Side-chain substitutions in a nanobody against septicolysin

The nanobody covered a largely helical surface of septicolysin from Aerococcaceae, where charged and polar side chains lay beside a few hydrophobic ones. All structures and binding outcomes here were estimated computationally and have not been measured.

Target sequence: MQHQLTIQEAIFTLSNFNKQIDQLTYRFRSNFFGPVKVDGKPIAHDDKAKSNEEELVKYKQLITDTSALRHAIAKANNELIVENHSVTYQLEWVRQTRLLLTQLESLIQRQETRVETGVGVVEYSAYNETSIREDIDRLTKEVNKISSLIDQSNANSMISIDLLTEI

Starting nanobody: QVQLVESGGGLVQAGGSLRLSCTASGRTSSIYSMAWFRQAPGKEREFLATVKWSSGRTYYMDSVKGRFTISRDKGKNTVYLQMDSLKPEDTAVYYCTALQDEEFGVSYWGQGTQVTVSS

Predicted structure:
Amino acid sequence: MQHQLTIQEAIFTLSNFNKQIDQLTYRFRSNFFGPVKVDGKPIAHDDKAKSNEEELVKYKQLITDTSALRHAIAKANNELIVENHSVTYQLEWVRQTRLLLTQLESLIQRQETRVETGVGVVEYSAYNETSIREDIDRLTKEVNKISSLIDQSNANSMISIDLLTEI
Amino acid sequence: QVQLVESGGGLVQAGGSLRLSCTASGRTSSIYSMAWFRQAPGKEREFLATVKWSSGRTYYMDSVKGRFTISRDKGKNTVYLQMDSLKPEDTAVYYCTALQDEEFGVSYWGQGTQVTVSS
């Protein structure tokens, strides 16, 4: 069925379909690894076999649909521009910059709380704390800005997609 | 899943003030940041301001800098937008967002609250 979705809606649809796949994967393990014998005899029912077949069809449809959604989102992210770069570029920049911020914030926290109980040794770091704090402030503001502008782009940009699974 | 409920919208005269609230519920433990957007009639959604949840650090677009203030209360899982010196051009539906998914930048959105500024 053909749909017109914002990129925001497409990302949420992909997330929902991934959750459905996770649930199906769990049920496959439960249905295929449960008791196969009672008193030495196999347990098999036509209704359970039909239900498993229907779930496998659903699983395959979700694989097709998640492949299509991920492709369409990626294509759009390569073409859309936020702050003079593609959304794809900005997503990676945000991801890497958040990792750096986590490390810088941890470094500052370690300095503020460094005294090991019962050891009497104080760790020392050889870096400019003021410069690091300024970097944290500047980078946090830029990451917040870029992330929010990506959200804006996702809310305002449309894709067309054909899905097998009802949304 | 995170659910967001905005409140505090309404009718106000130009030059007046409003304070919007947005309370997050559900799986709130991994919220990275919260933000405010608006959509005026016939226009695209517009980012206004954001706050980093852990630190409280903020960022504002130039269009609202100095007039709007974003803040948060972690204990109440609530973000606020204090809007001062309101103009008729600020008339819009205001949306709250919460960012949880760092890899794709996936934000959850509230249903919006109407702000109308009369001349």

Numbering is sequential along each chain and follows no antibody scheme. At the start, the binder's CDR1 touched target R98, CDR2 formed salt bridges with target E105 and D137, and CDR3 reached target I11, F12, R70 and D151. The binder's framework lay along the target helix from S148 to N156.

Step 1 changed V to T at position 106 in CDR3 and gave a gain in predicted affinity. Valine had packed against target I11 and F12. Threonine, similar in shape but bearing a hydroxyl, kept I11 and hydrogen bonded to target D151 and N154, which probably outweighed losing F12. This became the best design so far.

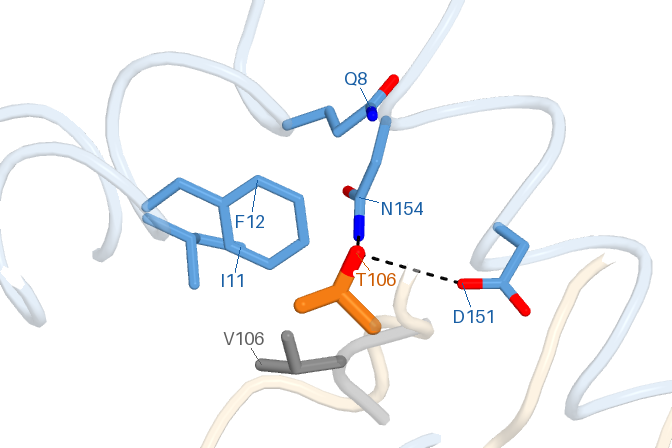
V to T at position 106, with the old side chain gray, the new one orange, and target I11, F12, D151 and N154 blue. Dashes in these pictures mark polar contacts in a single prediction; the discussion ignores those that don't recur across predictions.

Step 2, F to K at position 104 in CDR3, was predicted to impair binding severely. The ring had rested against target I11, L14 and I73, and the lysine variant could not be placed reliably. A charge presumably suited these hydrophobic neighbours poorly.

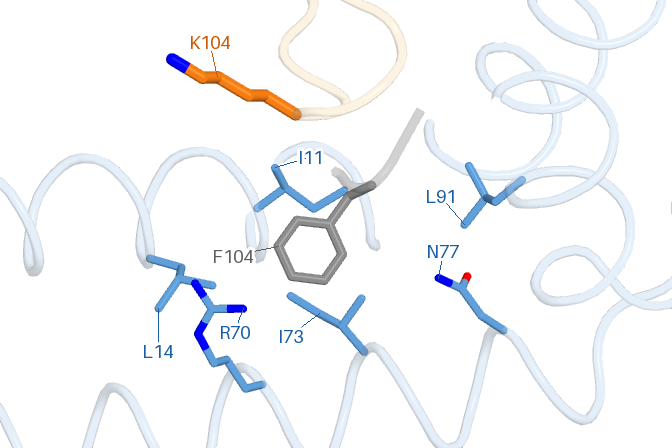
F to K at position 104, overlaid on the earlier pose, with target I11, L14 and I73.

After step 3, Y to M at position 59 in CDR2 and Y to L at position 108 in CDR3, the modelled interface was much less stable. Methionine touched target T140 and K141 instead of K145, while leucine retained tyrosine's contact with target F12. The binder shifted, gaining some contacts but losing framework contacts with target N156. Neither substitution could be blamed individually.

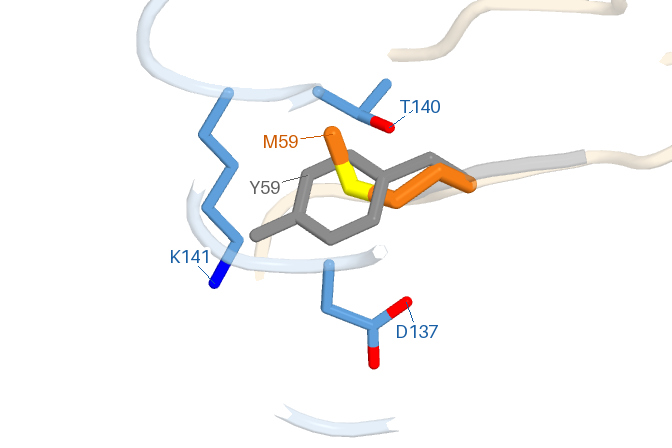
Y to M at position 59, with the old binder overlaid on the new pose beside target D137, T140 and K141.

Step 4 combined T to Y at position 58 in CDR2 with G to Y at position 105 in CDR3, for a large loss of predicted affinity. Threonine had only grazed target K141, as glycine had target L91, I150, D151 and N154. The variant found no dependable pose, perhaps because of the added bulk.

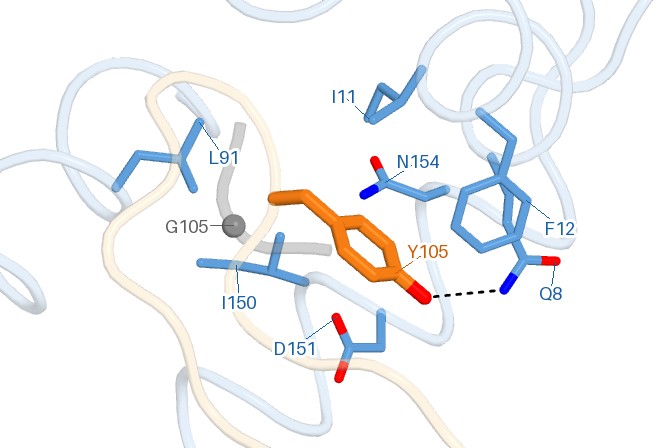
G to Y at position 105, with target L91, I150, D151 and N154.

Step 5, F to I at position 104 and Y to F at position 108, greatly weakened computed binding. The original rings had met target I11, L14 and I73, and target F12, respectively. Both replacements were hydrophobic, yet the binder's placement became uncertain, suggesting that ring shape or the tyrosine hydroxyl also mattered.

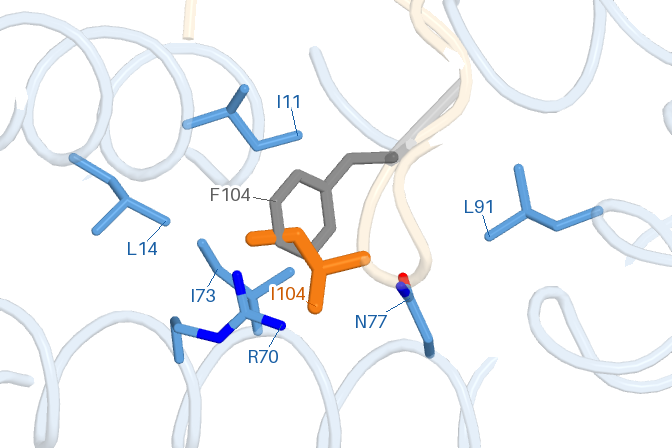
F to I at position 104, with target I11, L14 and I73.

The interface after step 6, G to Y at position 105 alone, was expected to be far less stable. Glycine's light contacts around target L91 and I150 gave way to an unresolved pose. In this background, that tyrosine was enough to do harm without any change at position 58.

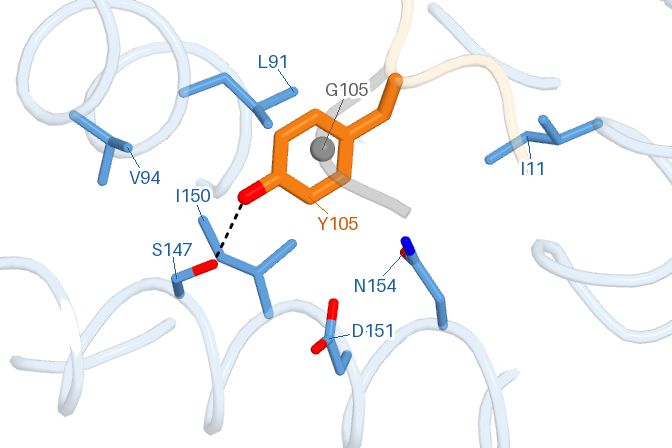
G to Y at position 105, with target L91, V94, S147 and I150.

Step 7 changed Y to D at position 108, and predicted affinity fell steeply. Tyrosine had leaned on target F12, whereas aspartate held no lasting contact. A short, charged side chain was probably a poor replacement for aromatic packing.

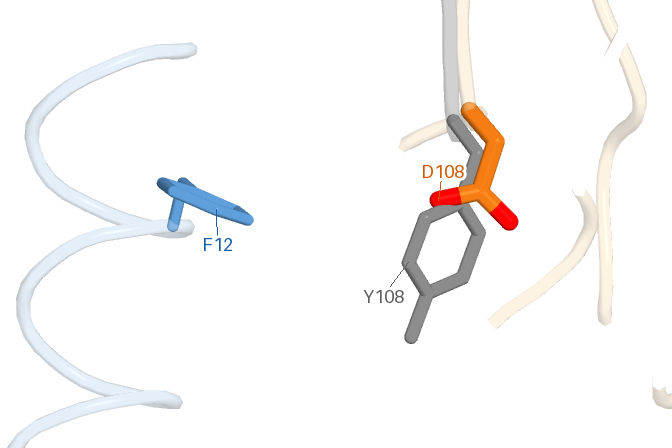
Y to D at position 108, with target F12.

Step 8, F to N at position 104, badly impaired modelled binding. Without the ring against target I11, L14 and I73, no convincing pose emerged. Together with the lysine and isoleucine variants, this suggested a preference for a large aromatic group.

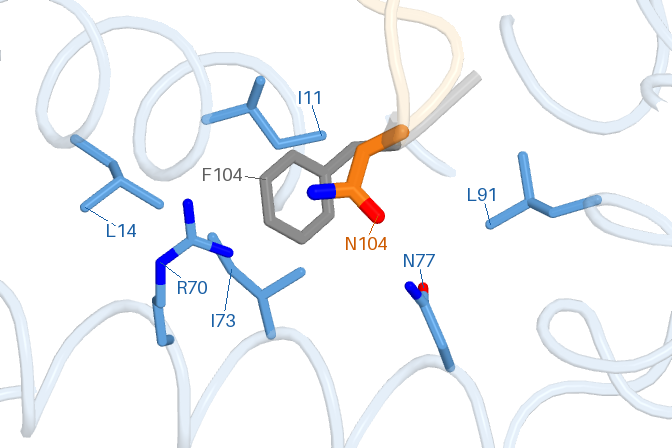
F to N at position 104, with target I11, L14 and I73.

After step 9, K to S at position 52 in CDR2 and G to Y at position 105, the interface was predicted to be more stable. Lysine had formed a salt bridge with target E105 and packed against T140, while serine only brushed target T140 and N144. Tyrosine turned glycine's glancing contacts into packing against target L91, S147 and I150, and binder R57 added packing on target D137. Only the serine distinguished this variant from step 6, so shortening residue 52 may have freed the binder to seat the ring. Both substitutions joined the best design so far.

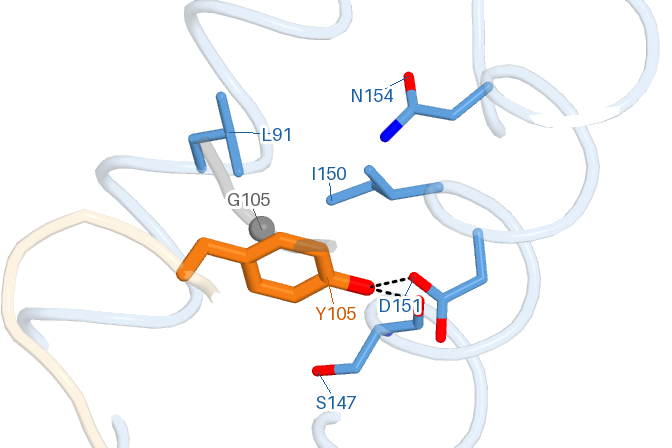
G to Y at position 105, with target L91, S147 and I150.

Step 10 made two CDR2 substitutions, S to V at position 52 and S to A at position 55, with a loss of predicted affinity. Both serines had lightly touched target T140. Valine now packed against it, and alanine made no consistent contact. These small differences did not readily explain the loss.

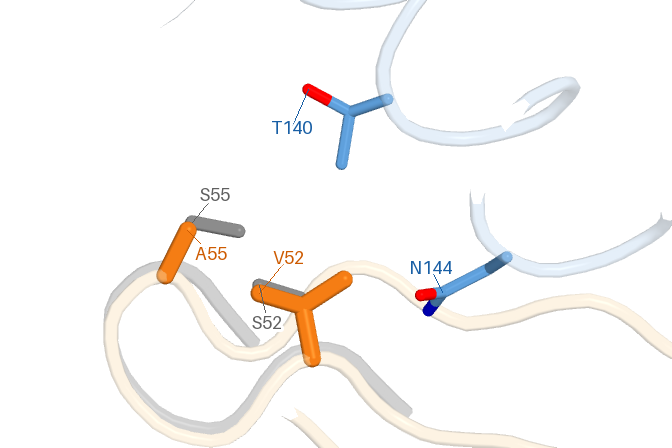
S to V at position 52 and S to A at position 55, with target T140 and N144.

Step 11, R to L at position 57 in CDR2, weakened computed binding. Leucine preserved the packing against target D137 and T140 but could not replace arginine's salt bridges to target E105 and D137. Positive charge therefore seemed useful beside these acidic residues.

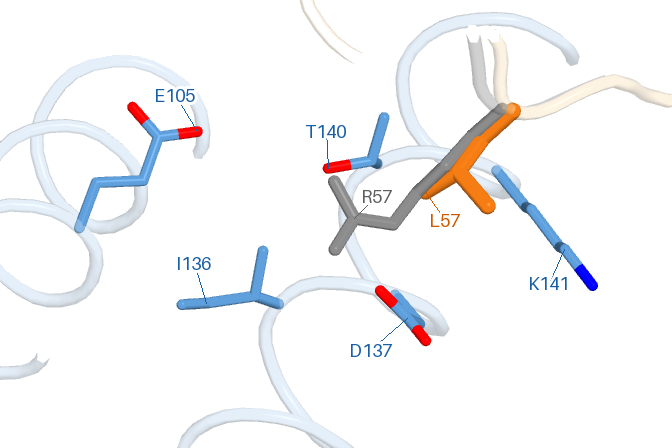
R to L at position 57, with target E105, D137 and T140.

Following step 12, A to V at position 35 in CDR1 and S to Y at position 107 in CDR3, the modelled interface was far less stable. Alanine had just reached target S148, and serine had hydrogen bonded to target D151. The variant could not be positioned with confidence, and either larger side chain might have crowded that helix.

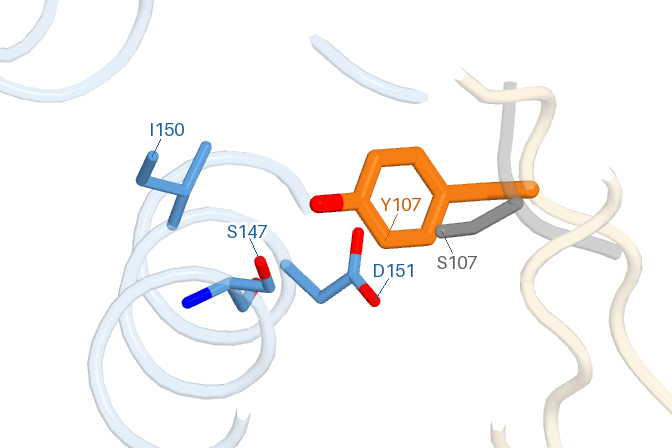
S to Y at position 107, overlaid on the earlier pose, with target S147, I150 and D151.

Step 13 paired Y to D at position 59 with D to W at position 101 in CDR3, and predicted affinity dropped sharply. Tyrosine had packed against and hydrogen bonded to target K145, while binder D101 had lacked a regular partner. With no reliable pose, losing the K145 contact was only one possible cause.

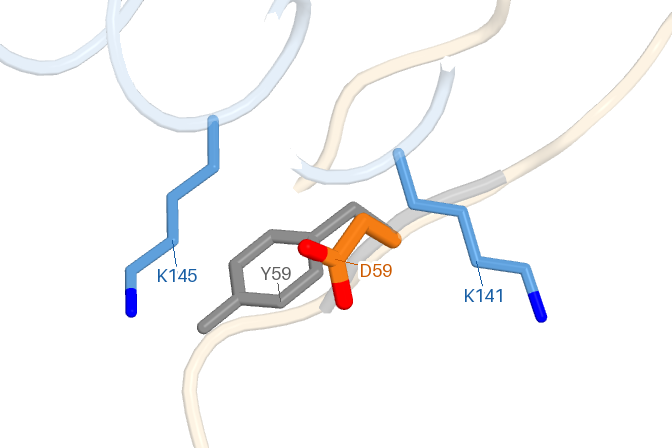
Y to D at position 59, overlaid on the earlier pose, with target K141 and K145.

Step 14, S to R at position 33 in CDR1 and Q to L at position 100 in CDR3, was predicted to improve binding. Serine had scarcely reached target N144. The longer arginine packed along target N144 and S147, hydrogen bonded to the side chain and backbone of S147, and formed a salt bridge with target D151. Leucine made a backbone hydrogen bond to target R98, where glutamine had made no stable contact. Either could have contributed, and both were carried into the best design so far.

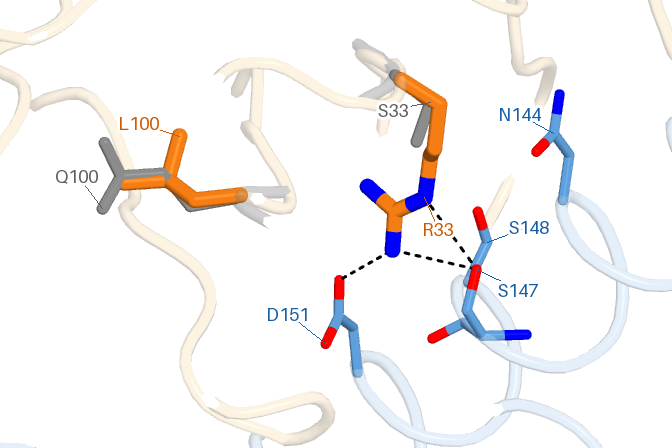
S to R at position 33 and Q to L at position 100, with target N144, S147 and D151.

The interface after step 15, R to K at position 57 and T to R at position 97 in CDR3, was expected to be much less stable. Binder R57 had packed against target D137 and T140 and paired with the charge of D137, while threonine had skimmed target D151. No trustworthy pose remained to distinguish lysine's shorter reach from added bulk at position 97.

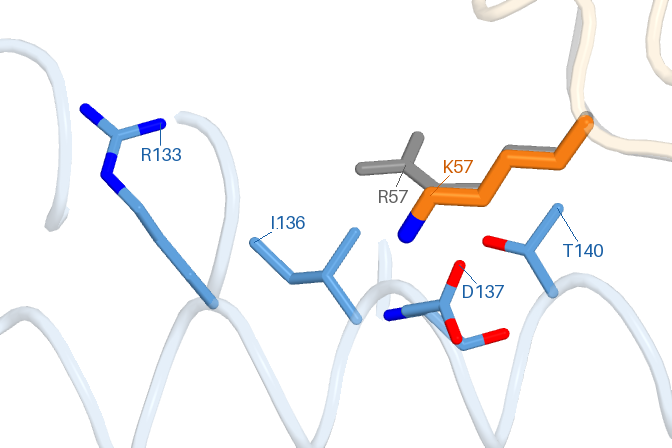
R to K at position 57, overlaid on the earlier pose, with target D137 and T140.

Step 16 changed L to E at position 100, giving a large loss of predicted affinity. Despite its complementary charge, glutamate lost the backbone hydrogen bond to target R98 and found no steady partner. The pose moved, and binder E102 paired with R98 instead. Binder Y32 lost its packing on target R98 and V143, as did binder R33 on target N144.

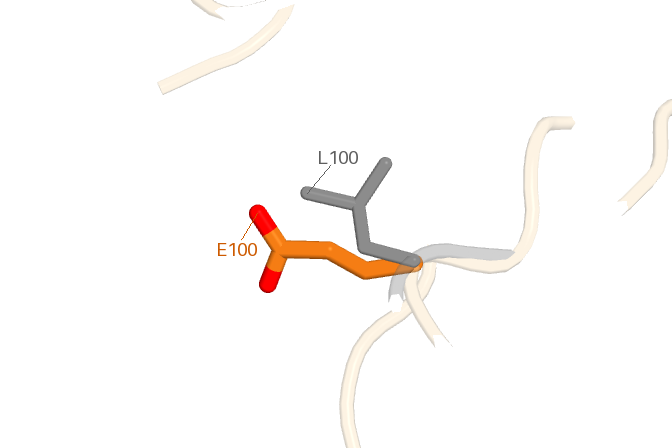
L to E at position 100, with the old binder overlaid on the new pose.

Step 17, Y to W at position 105 and S to G at position 107, impaired modelled binding. Tryptophan kept tyrosine's contact with target L91, added V94, S147 and I150, and hydrogen bonded to D151. Glycine retained the backbone bond to target Q8 but lost serine's bond to D151. Binder R33 traded a hydrogen bond from target S147 to S148, and packing on target V143 and L149 disappeared. The larger ring's contacts apparently did not compensate.

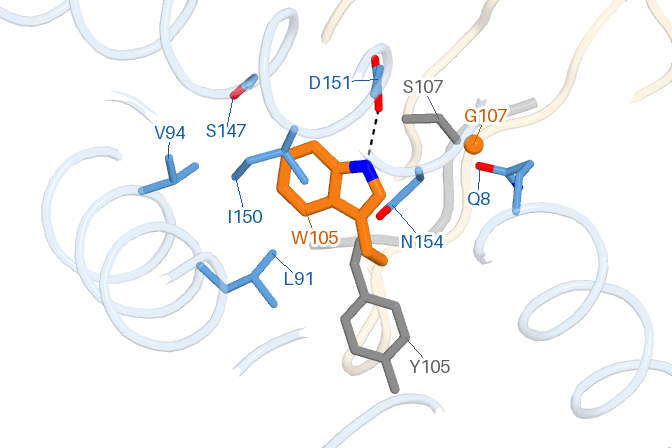
Y to W at position 105 and S to G at position 107, with target Q8, L91, V94 and D151.

After step 18, R to I at position 33 and Y to G at position 59, the computed interface was less stable. Isoleucine still touched target N144 but lacked arginine's polar bonds to S147 and D151, and glycine gave up target K145. Binder S52 gained a hydrogen bond to target N144, while binder Y32, L100 and W109 each lost a contact. The missing polar bonds were a likely cause, though the substitutions were not separated.

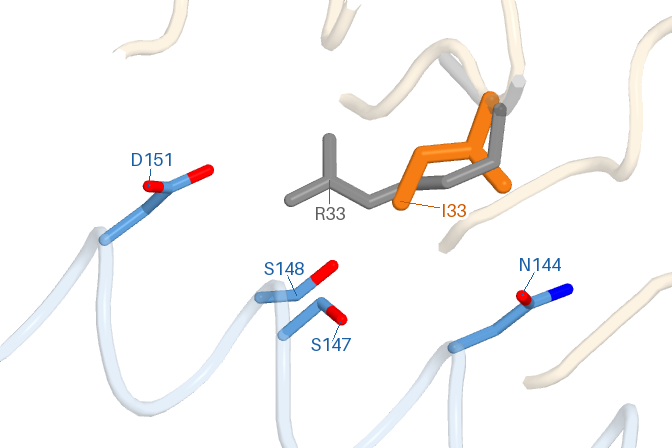
R to I at position 33, with target N144, S147 and D151.

The best design overall came from step 14 and was predicted to bind far better than the start. It carried S to R at position 33, K to S at 52, Q to L at 100, G to Y at 105 and V to T at 106.

Final nanobody: QVQLVESGGGLVQAGGSLRLSCTASGRTSSIYRMAWFRQAPGKEREFLATVSWSSGRTYYMDSVKGRFTISRDKGKNTVYLQMDSLKPEDTAVYYCTALLDEEFYTSYWGQGTQVTVSS

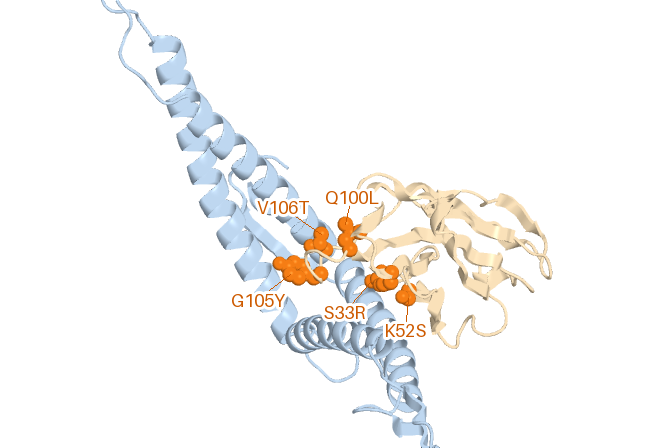
The final complex, with the target pale blue, the binder pale orange, and side chains that differ from the start as orange spheres.

For this target, the predictions favored a binder that matched the polar helix from target D137 to N156. That meant arginines at binder positions 33 and 57 facing target D151 and D137, tyrosine at 59 against target K145, and a small hydrogen-bonding serine at 107. The framework aromatics F37, F47 and W109, never varied, packed along the same helix. Target R98 formed a second centre, surrounded by binder Y32, L99, the backbone of L100, D101 and F104.

In CDR3, the predictions favored phenylalanine at 104, threonine at 106 and tyrosine at 108, although the reasons remained tentative, since F104 changed partners and the other two had no clear contacts in the final model. Tyrosine at 105 was favored with serine at 52 but not with lysine there. The predictions argued against acidic residues at 100 or 108, nonaromatic residues at 104, and removing the charge at 57. Extra bulk at 35, 97 or 107 also looked unfavorable, though only in paired substitutions.